# Fitting a nanobody to a glutaredoxin domain

A tryptophan sits on one helix of this site, with a phenylalanine and an arginine nearby and β-strands alongside. The target is a glutaredoxin domain-containing protein from Alcanivorax, and the binder is a nanobody.

Target sequence: MKRLVTKWKRWFQGSDSPALGRSPAQQRTLDQAGENLTLFFFPSCPFCRKVLREIEHMQLTIECRNIRQDVGARDALKAGGGRTTVPCLLISEGEQVQWLYESSDIVRFLRAWSASVLSG

Starting nanobody: QVQLQESGGGLVQSGGSLRLSCAASRNSFSVMDFGWYRQAPGNQRELVASISILFRTNYVDSVKGRFTISRDIAENTVYLQMNSLNPEDTAVYYCKGRDPTLSPPVDYWGKGTQVTVSS

Folding the sequences together gives this model.
């Protein structure tokens, strides 16, 4: 699933990368920071698609786990987040683990998070 | 607007522990940076600890190793775990949130919670 988002970013965003105002070094920094994020989803979920469109638009590289194809993902989501609802963003920073539900909250987080990564 | 409410303050003996909580309205929590400040009588309000949206933490030297700031995005809450308290930690503790997504960025303050450490 990461491959699909990355592929769409480059292919879909042909000349749009200059419109985001990112250097290649900034994009590498963002991609590396994105390794701390995991999206739990399933493809037919409209709220998940909202988050996936934002990930693509912002050219983020984030691991995505399909809870309908990956029983391990569904079990991890329930055990860690407490619910099997999607979308859910897992945020893993060192020993700190956070489970963020609600597509609108996830989108707002990703926007602020990416801006913070690039400014810092 | 964002509302911040601190809790968990109180009276504790020297050497004791307290955990402060700062609950925020959920509409802005996930995008904000947070800090704990304190103000003792006759002093200016001073930063104690901060945590960014990236979970980067900073502490003033006087609390390093004793205090730990953390955040729980799902609960819209910032915490300050205070261990090995001494009377010099006595102050009103304030939660501050900063929303950098606004132009200009906006700061929000809680009403404060009293921490009193007896000798």
């Amino acid at each position: 699933m990461k491959r699909l988002v990355t592929k769409w970013k480059r292919w879909f965003q042909g000349s749009d990368s200059p419109a985001l105002g990112r250097s290649p070094a900034q994009q590498r920094t963002l991609d590396q920071a994105g390794e701390n994020l995991t999206l739990f989803f399933f493809p037919s979920c409209p709220f998940c698609r909202k988050v996936l469109r934002e990930i693509e638009h912002m050219q983020l590289t984030i691991e995505c786990r399909n809870i309908r194809q990956d029983v391990g993902a569904r079990d991890a989501l329930k055990a860690g987040g407490g619910r099997t609802t999607v979308p859910c963003l897992l945020i893993s920073e060192g020993e700190q683990v956070q489970w963020l539900y609600e597509s609108s909250d996830i989108v707002r987080f990703l926007r602020a998070w990416s801006a913070s990564v690039l400014s810092g | 607007q964002v509302q911040l409410q601190e809790s968990g303050g109180g009276l504790v003996q020297s050497g004791g522990s307290l955990r402060l909580s700062c609950a925020a309205s959920r509409n802005s929590f996930s995008v904000m940076d947070f800090g704990w400040y304190r103000q003792a009588p006759g002093n200016q309000r001073e930063l104690v600890a901060s945590i960014s949206i990236l979970f980067r933490t900073n502490y003033v030297d006087s609390v390093k190793g004793r205090f730990t700031i953390s955040r729980d995005i799902a609960e819209n809450t910032v915490y300050l775990q205070m261990n090995s308290l001494n009377p010099e930690d006595t102050a009103v503790y304030y939660c501050k949130g900063r929303d950098p997504t606004l132009s200009p960025p906006v700061d929000y303050w809680g009403k404060g919670t009293q921490v009193t450490v007896s000798s």

The structures are computed, and each effect on binding is a judgement from a model's scoring of the interface, with nothing measured. Numbering runs sequentially along each chain, without an antibody scheme.

At the start, the binder's CDR1 loop meets target D105, R108 and A112. CDR2 spans the helix around target W113 and the strands, framework residues reach target Q98 and L100, and CDR3 touches target A112. All replacements are in the binder. Each candidate is built on and compared with the reference, the best design so far.

## Candidate 1

What follows from N27->W in CDR1 and F55->T in CDR2?

Result: A large predicted loss, with no reliable pose. In the reference, N27 hydrogen-bonds to target R108 through a backbone contact, and F55 lies against target I91, E93, Q96 and Q98. Threonine probably covers less of these strands, though either replacement could be responsible.

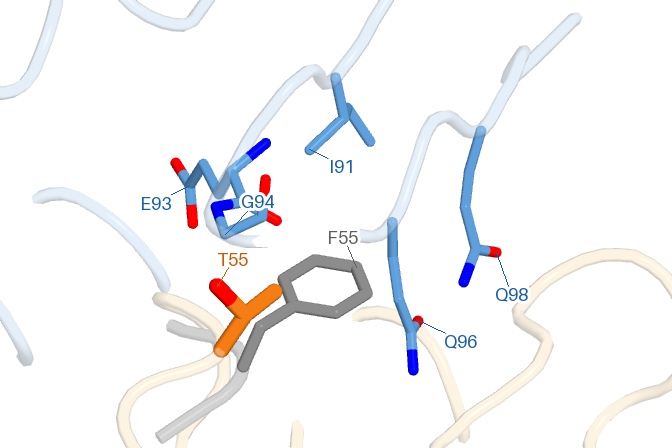
F55->T near target I91, E93, Q96 and Q98, with the old side chain gray, the new one orange and target residues blue. Throughout, dashed lines are the polar contacts of just the one model drawn; a bond that most other predictions lack is treated as absent in the text.

## Candidate 2

How do F29->N and V31->E fare in CDR1?

Result: The pair is predicted to strengthen binding and becomes the reference. V31 rested against target R108 and A112; E31 keeps the R108 packing and adds a salt bridge, a plausible source of the gain. N29 grazes R108, whereas F29 had no stable contact. Binder N27 loses its hydrogen bond.

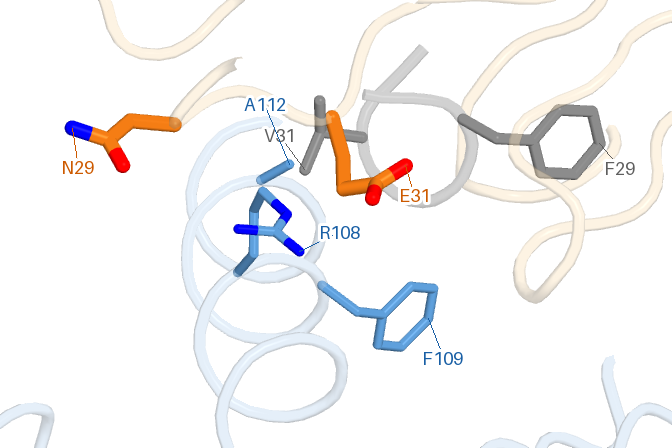
V31->E and F29->N beside target R108, F109 and A112.

## Candidate 3

What do R26->L and S30->A do in CDR1?

Result: This candidate is inferior by the score. Both original residues brush target R108, and neither replacement holds a contact. Such faint contacts explain little of the drop.

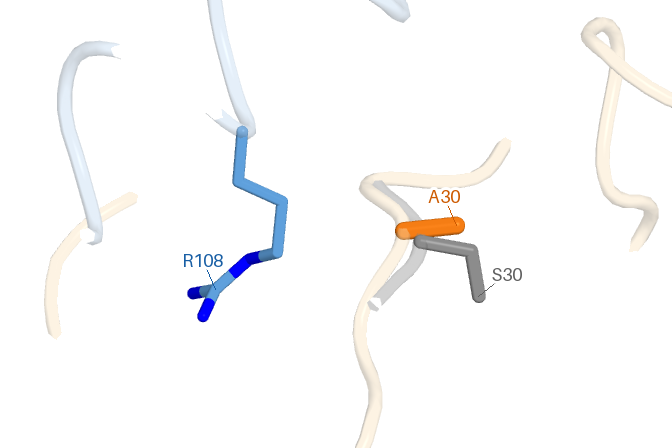
S30->A near target R108.

## Candidate 4

What happens with L54->M and R56->M in CDR2?

Result: Predicted binding weakens sharply, and the model finds no dependable placement. L54 sat against target W113, S116 and V117, while R56 only skimmed target G120. Flexible methionine may fill the leucine's place less well, but a charge is removed too.

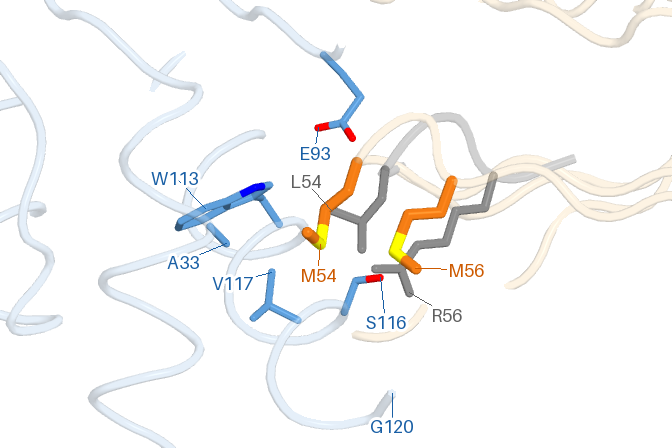
L54->M and R56->M with target E93, W113, S116, V117 and G120.

## Candidate 5

How does the interface respond to N29->D in CDR1 and T101->W in CDR3?

Result: The pair is predicted to be very harmful, leaving the pose uncertain. N29 lightly touched target R108, and T101 target R111, A112 and A115. Tryptophan may be too bulky there, although it is not tested alone.

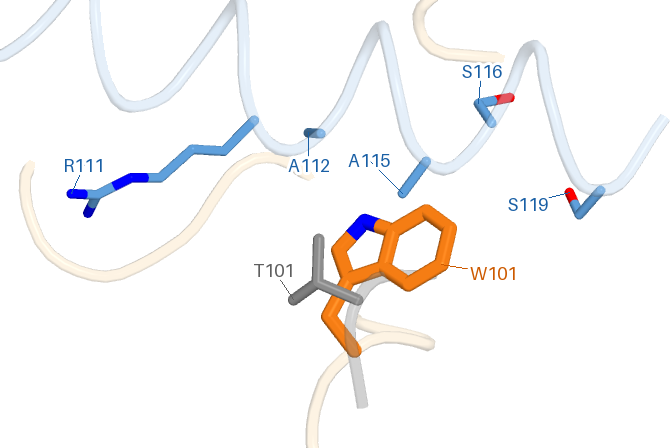
T101->W near target R111, A112 and A115.

## Candidate 6

What comes of N29->Y and E31->N in CDR1?

Result: A predicted loss. Neutral N31 gives up the salt bridge and packing with target R108 and only grazes target A112, while Y29 drops the light R108 contact. Letting go of that arginine is the likely cost.

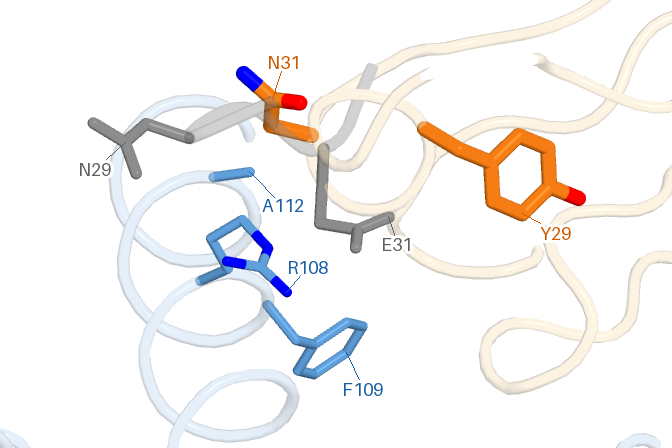
E31->N and N29->Y beside target R108, F109 and A112.

## Candidate 7

How do N29->F in CDR1 and I53->L in CDR2 compare with the reference?

Result: They are far inferior by the score, with no trustworthy pose. N29 brushed target R108, and I53 nestled against target F109, A112 and W113. These contacts do not reveal which replacement matters.

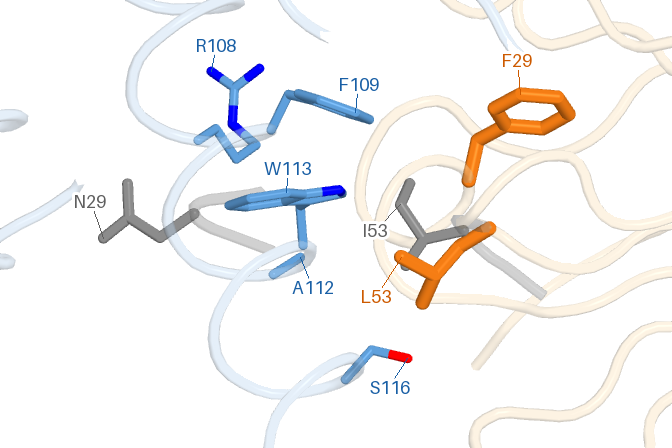
I53->L and N29->F with target R108, F109, A112 and W113.

## Candidate 8

What about E31->Y in CDR1 with I53->L in CDR2?

Result: A large predicted gain, and this becomes the reference. Y31 trades the salt bridge for packing against both target R108 and F109; an aromatic ring suits an arginine's flat end and a neighbouring phenylalanine. L53 keeps the isoleucine's partners, target F109, A112 and W113. Since L53 also appears in candidate 7, its value seems to depend on its company.

Elsewhere, binder N29 settles against target R108, D33 hydrogen-bonds to target S116, and F55 reaches target V97. In the framework, R71 loses its bond to target Q98, and I73 its contact with target L100.

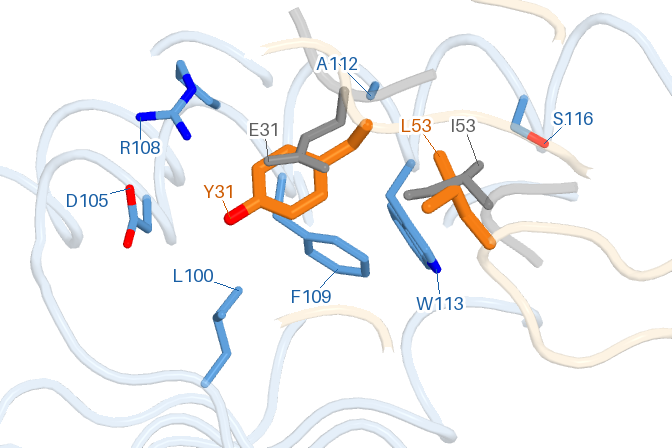
I53->L and E31->Y against target R108, F109, A112 and W113.

## Candidate 9

What is the effect of Y31->W in CDR1 and L53->M in CDR2?

Result: They are predicted to weaken binding greatly. Both keep their partners, with W31 adding target D105 and M53 adding target S116. However, binder N29, F55 and P100 lose packing with target R108, V97 and A112, respectively. The longer side chains may nudge the loops out of place.

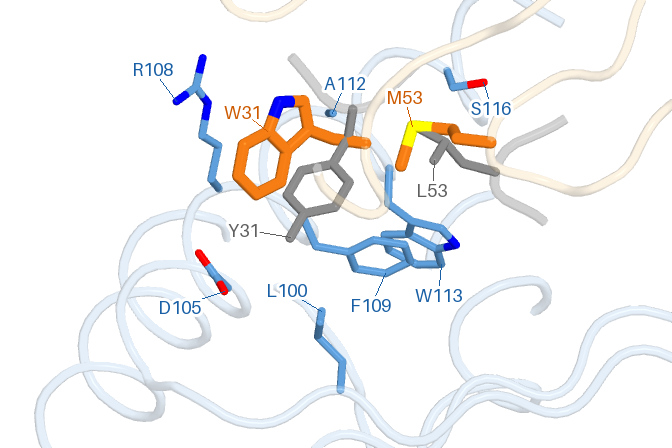
L53->M and Y31->W among target D105, R108, F109, W113 and S116.

## Candidate 10

Where do I51->P and L53->H in CDR2 lead?

Result: To a large predicted loss and no credible pose. I51 only grazed target Q96, but proline could distort the binder's backbone. Polar histidine may also be a poor substitute for leucine against nonpolar target F109, A112 and W113.

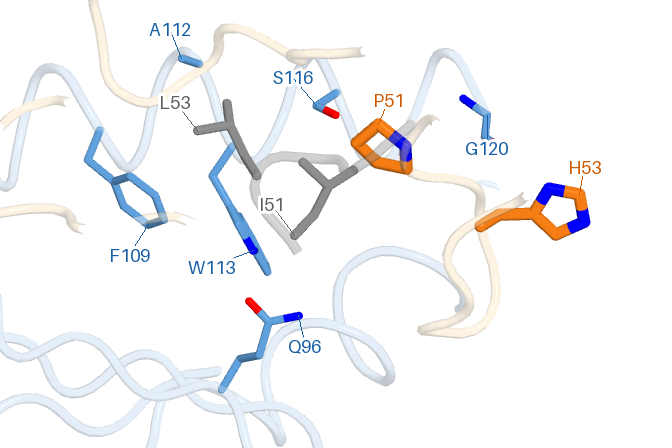
L53->H and I51->P, laid onto the reference pose, near target Q96, F109 and W113.

## Candidate 11

What do M32->F and D33->E change in CDR1?

Result: The pair is superior by the score and is carried forward as the reference. Position 32 has no stable target contact either way, and E33 keeps the hydrogen bond to target S116, so the effect may be indirect. Binder L54 moves from target W113 and V117 to N36, I91 and E93, while binder N29 loses its packing with target R108.

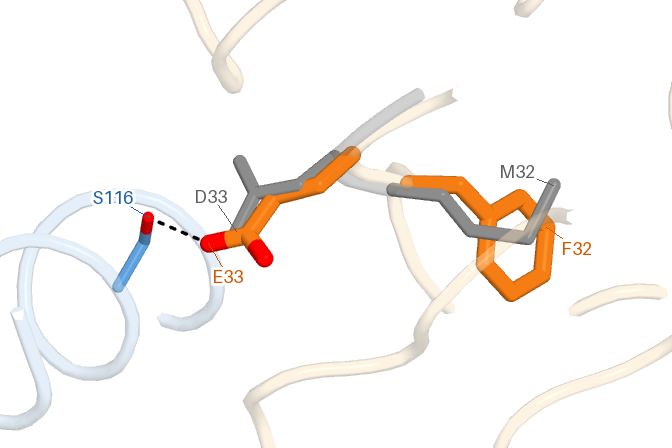
D33->E and M32->F with target S116.

## Candidate 12

How do Y31->S in CDR1 and P100->K in CDR3 perform?

Result: Predicted binding falls steeply, and no pose is convincing. Y31 covered target R108 and F109, and P100 lay against target A112, A115 and S116. Serine is probably too small for the first patch, and charged, flexible lysine may not suit the second.

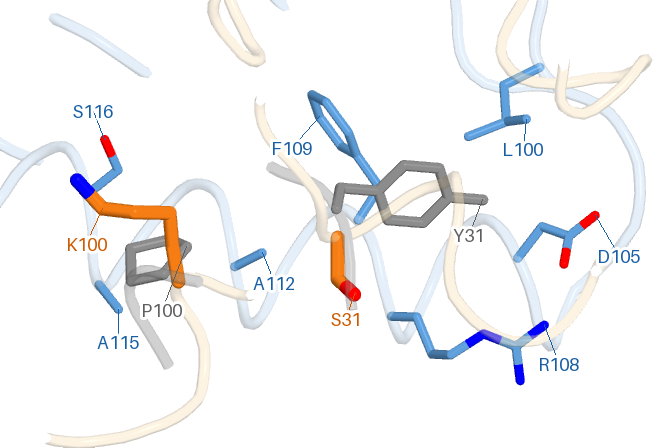
Y31->S and P100->K near target R108, F109, A112, A115 and S116.

## Candidate 13

What happens with S30->N in CDR1 and P100->N in CDR3?

Result: These replacements are predicted to be harmful. N30 loses the serine's faint contact with target A112. N100 merely skims target A115, S116 and S119, suggesting that proline's compact ring fits the helix better. Binder L54 shifts from target N36, I91 and F109 back to W113 and V117, and binder F55 gains target Q98.

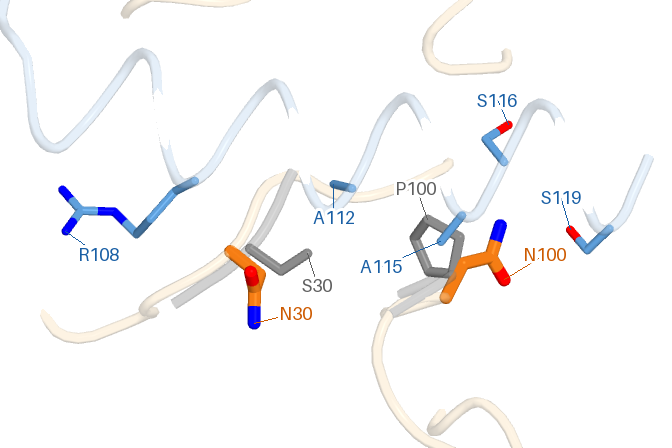
P100->N and S30->N beside target A112, A115, S116 and S119.

## Candidate 14

What follows from L53->F in CDR2 and T101->S in CDR3?

Result: The candidate is far inferior by the score and cannot be placed reliably. Phenylalanine may crowd the leucine's space at target F109, A112 and W113, while serine lacks a methyl group that may help T101 rest on target A112.

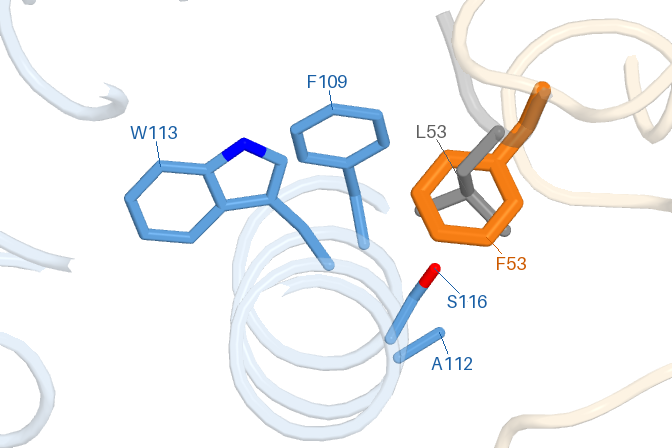
L53->F near target F109, A112, W113 and S116.

## Candidate 15

How do L53->I and R56->G fare in CDR2?

Result: A large predicted loss, with the pose unresolved. R56 made a backbone hydrogen bond with target E93, and glycine may loosen that loop. Isoleucine fitted target F109, A112 and W113 in earlier references, which casts suspicion on the glycine without proving it responsible.

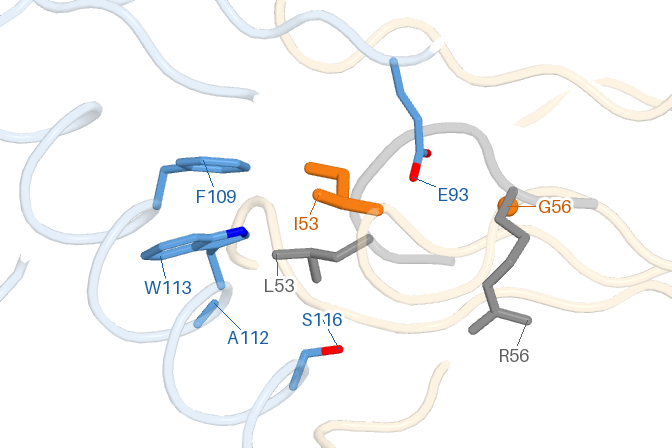
L53->I and R56->G, laid onto the reference pose, with target E93, F109 and W113.

## Candidate 16

What do Y31->N in CDR1 and F55->Y in CDR2 do?

Result: They are predicted to weaken binding. N31 retains target F109 but loses R108. Y55 keeps its backbone bond to target E93 and its packing with Q96, but no longer packs against E93 or V97. Binder L54 also leaves target I91. New contacts from binder S28, L53 and L54 to target R108, S116 and W113, respectively, apparently fail to compensate.

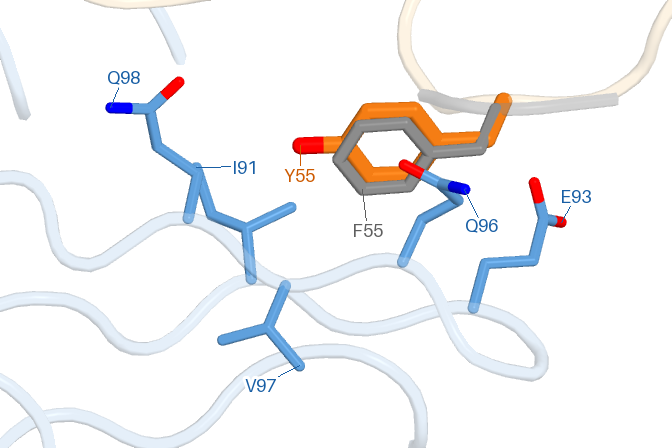
F55->Y beside target E93, Q96 and V97.

## The final design

Candidate 11 is the best overall, far superior to the start by the score, with a confidently predicted interface. It carries F29->N, V31->Y, M32->F, D33->E and I53->L.

Final nanobody: QVQLQESGGGLVQSGGSLRLSCAASRNSNSYFEFGWYRQAPGNQRELVASISLLFRTNYVDSVKGRFTISRDIAENTVYLQMNSLNPEDTAVYYCKGRDPTLSPPVDYWGKGTQVTVSS

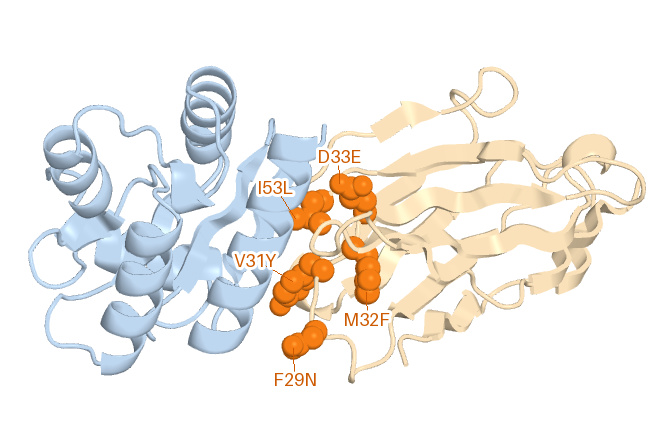
The whole final complex, with the target pale blue, the binder pale orange and side chains that differ from the start as orange spheres.

## What this target wants

Replacements come in pairs, so single-position preferences are inferences. On the helix, the predictions favor tyrosine at binder position 31 across target R108 and F109, and a medium aliphatic side chain at 53, leucine in the best design, against target F109, A112 and W113. Acidic binder E33 hydrogen-bonds to target S116, while compact P100 and T101 cover target A112.

On the strands, they favor nonpolar binder L54, F55 and I73 over target I91, E93 and Q96 to Q98, with backbone hydrogen bonds from binder F55 and R56 to target E93 and from binder I73 to target Q98.

The predictions argue against small polar residues or tryptophan at binder position 31, methionine or rings at 53, glycine at 56, and replacing F55 or P100. A longer reach alone does not earn a predicted gain: the surrounding loops appear to need to stay seated.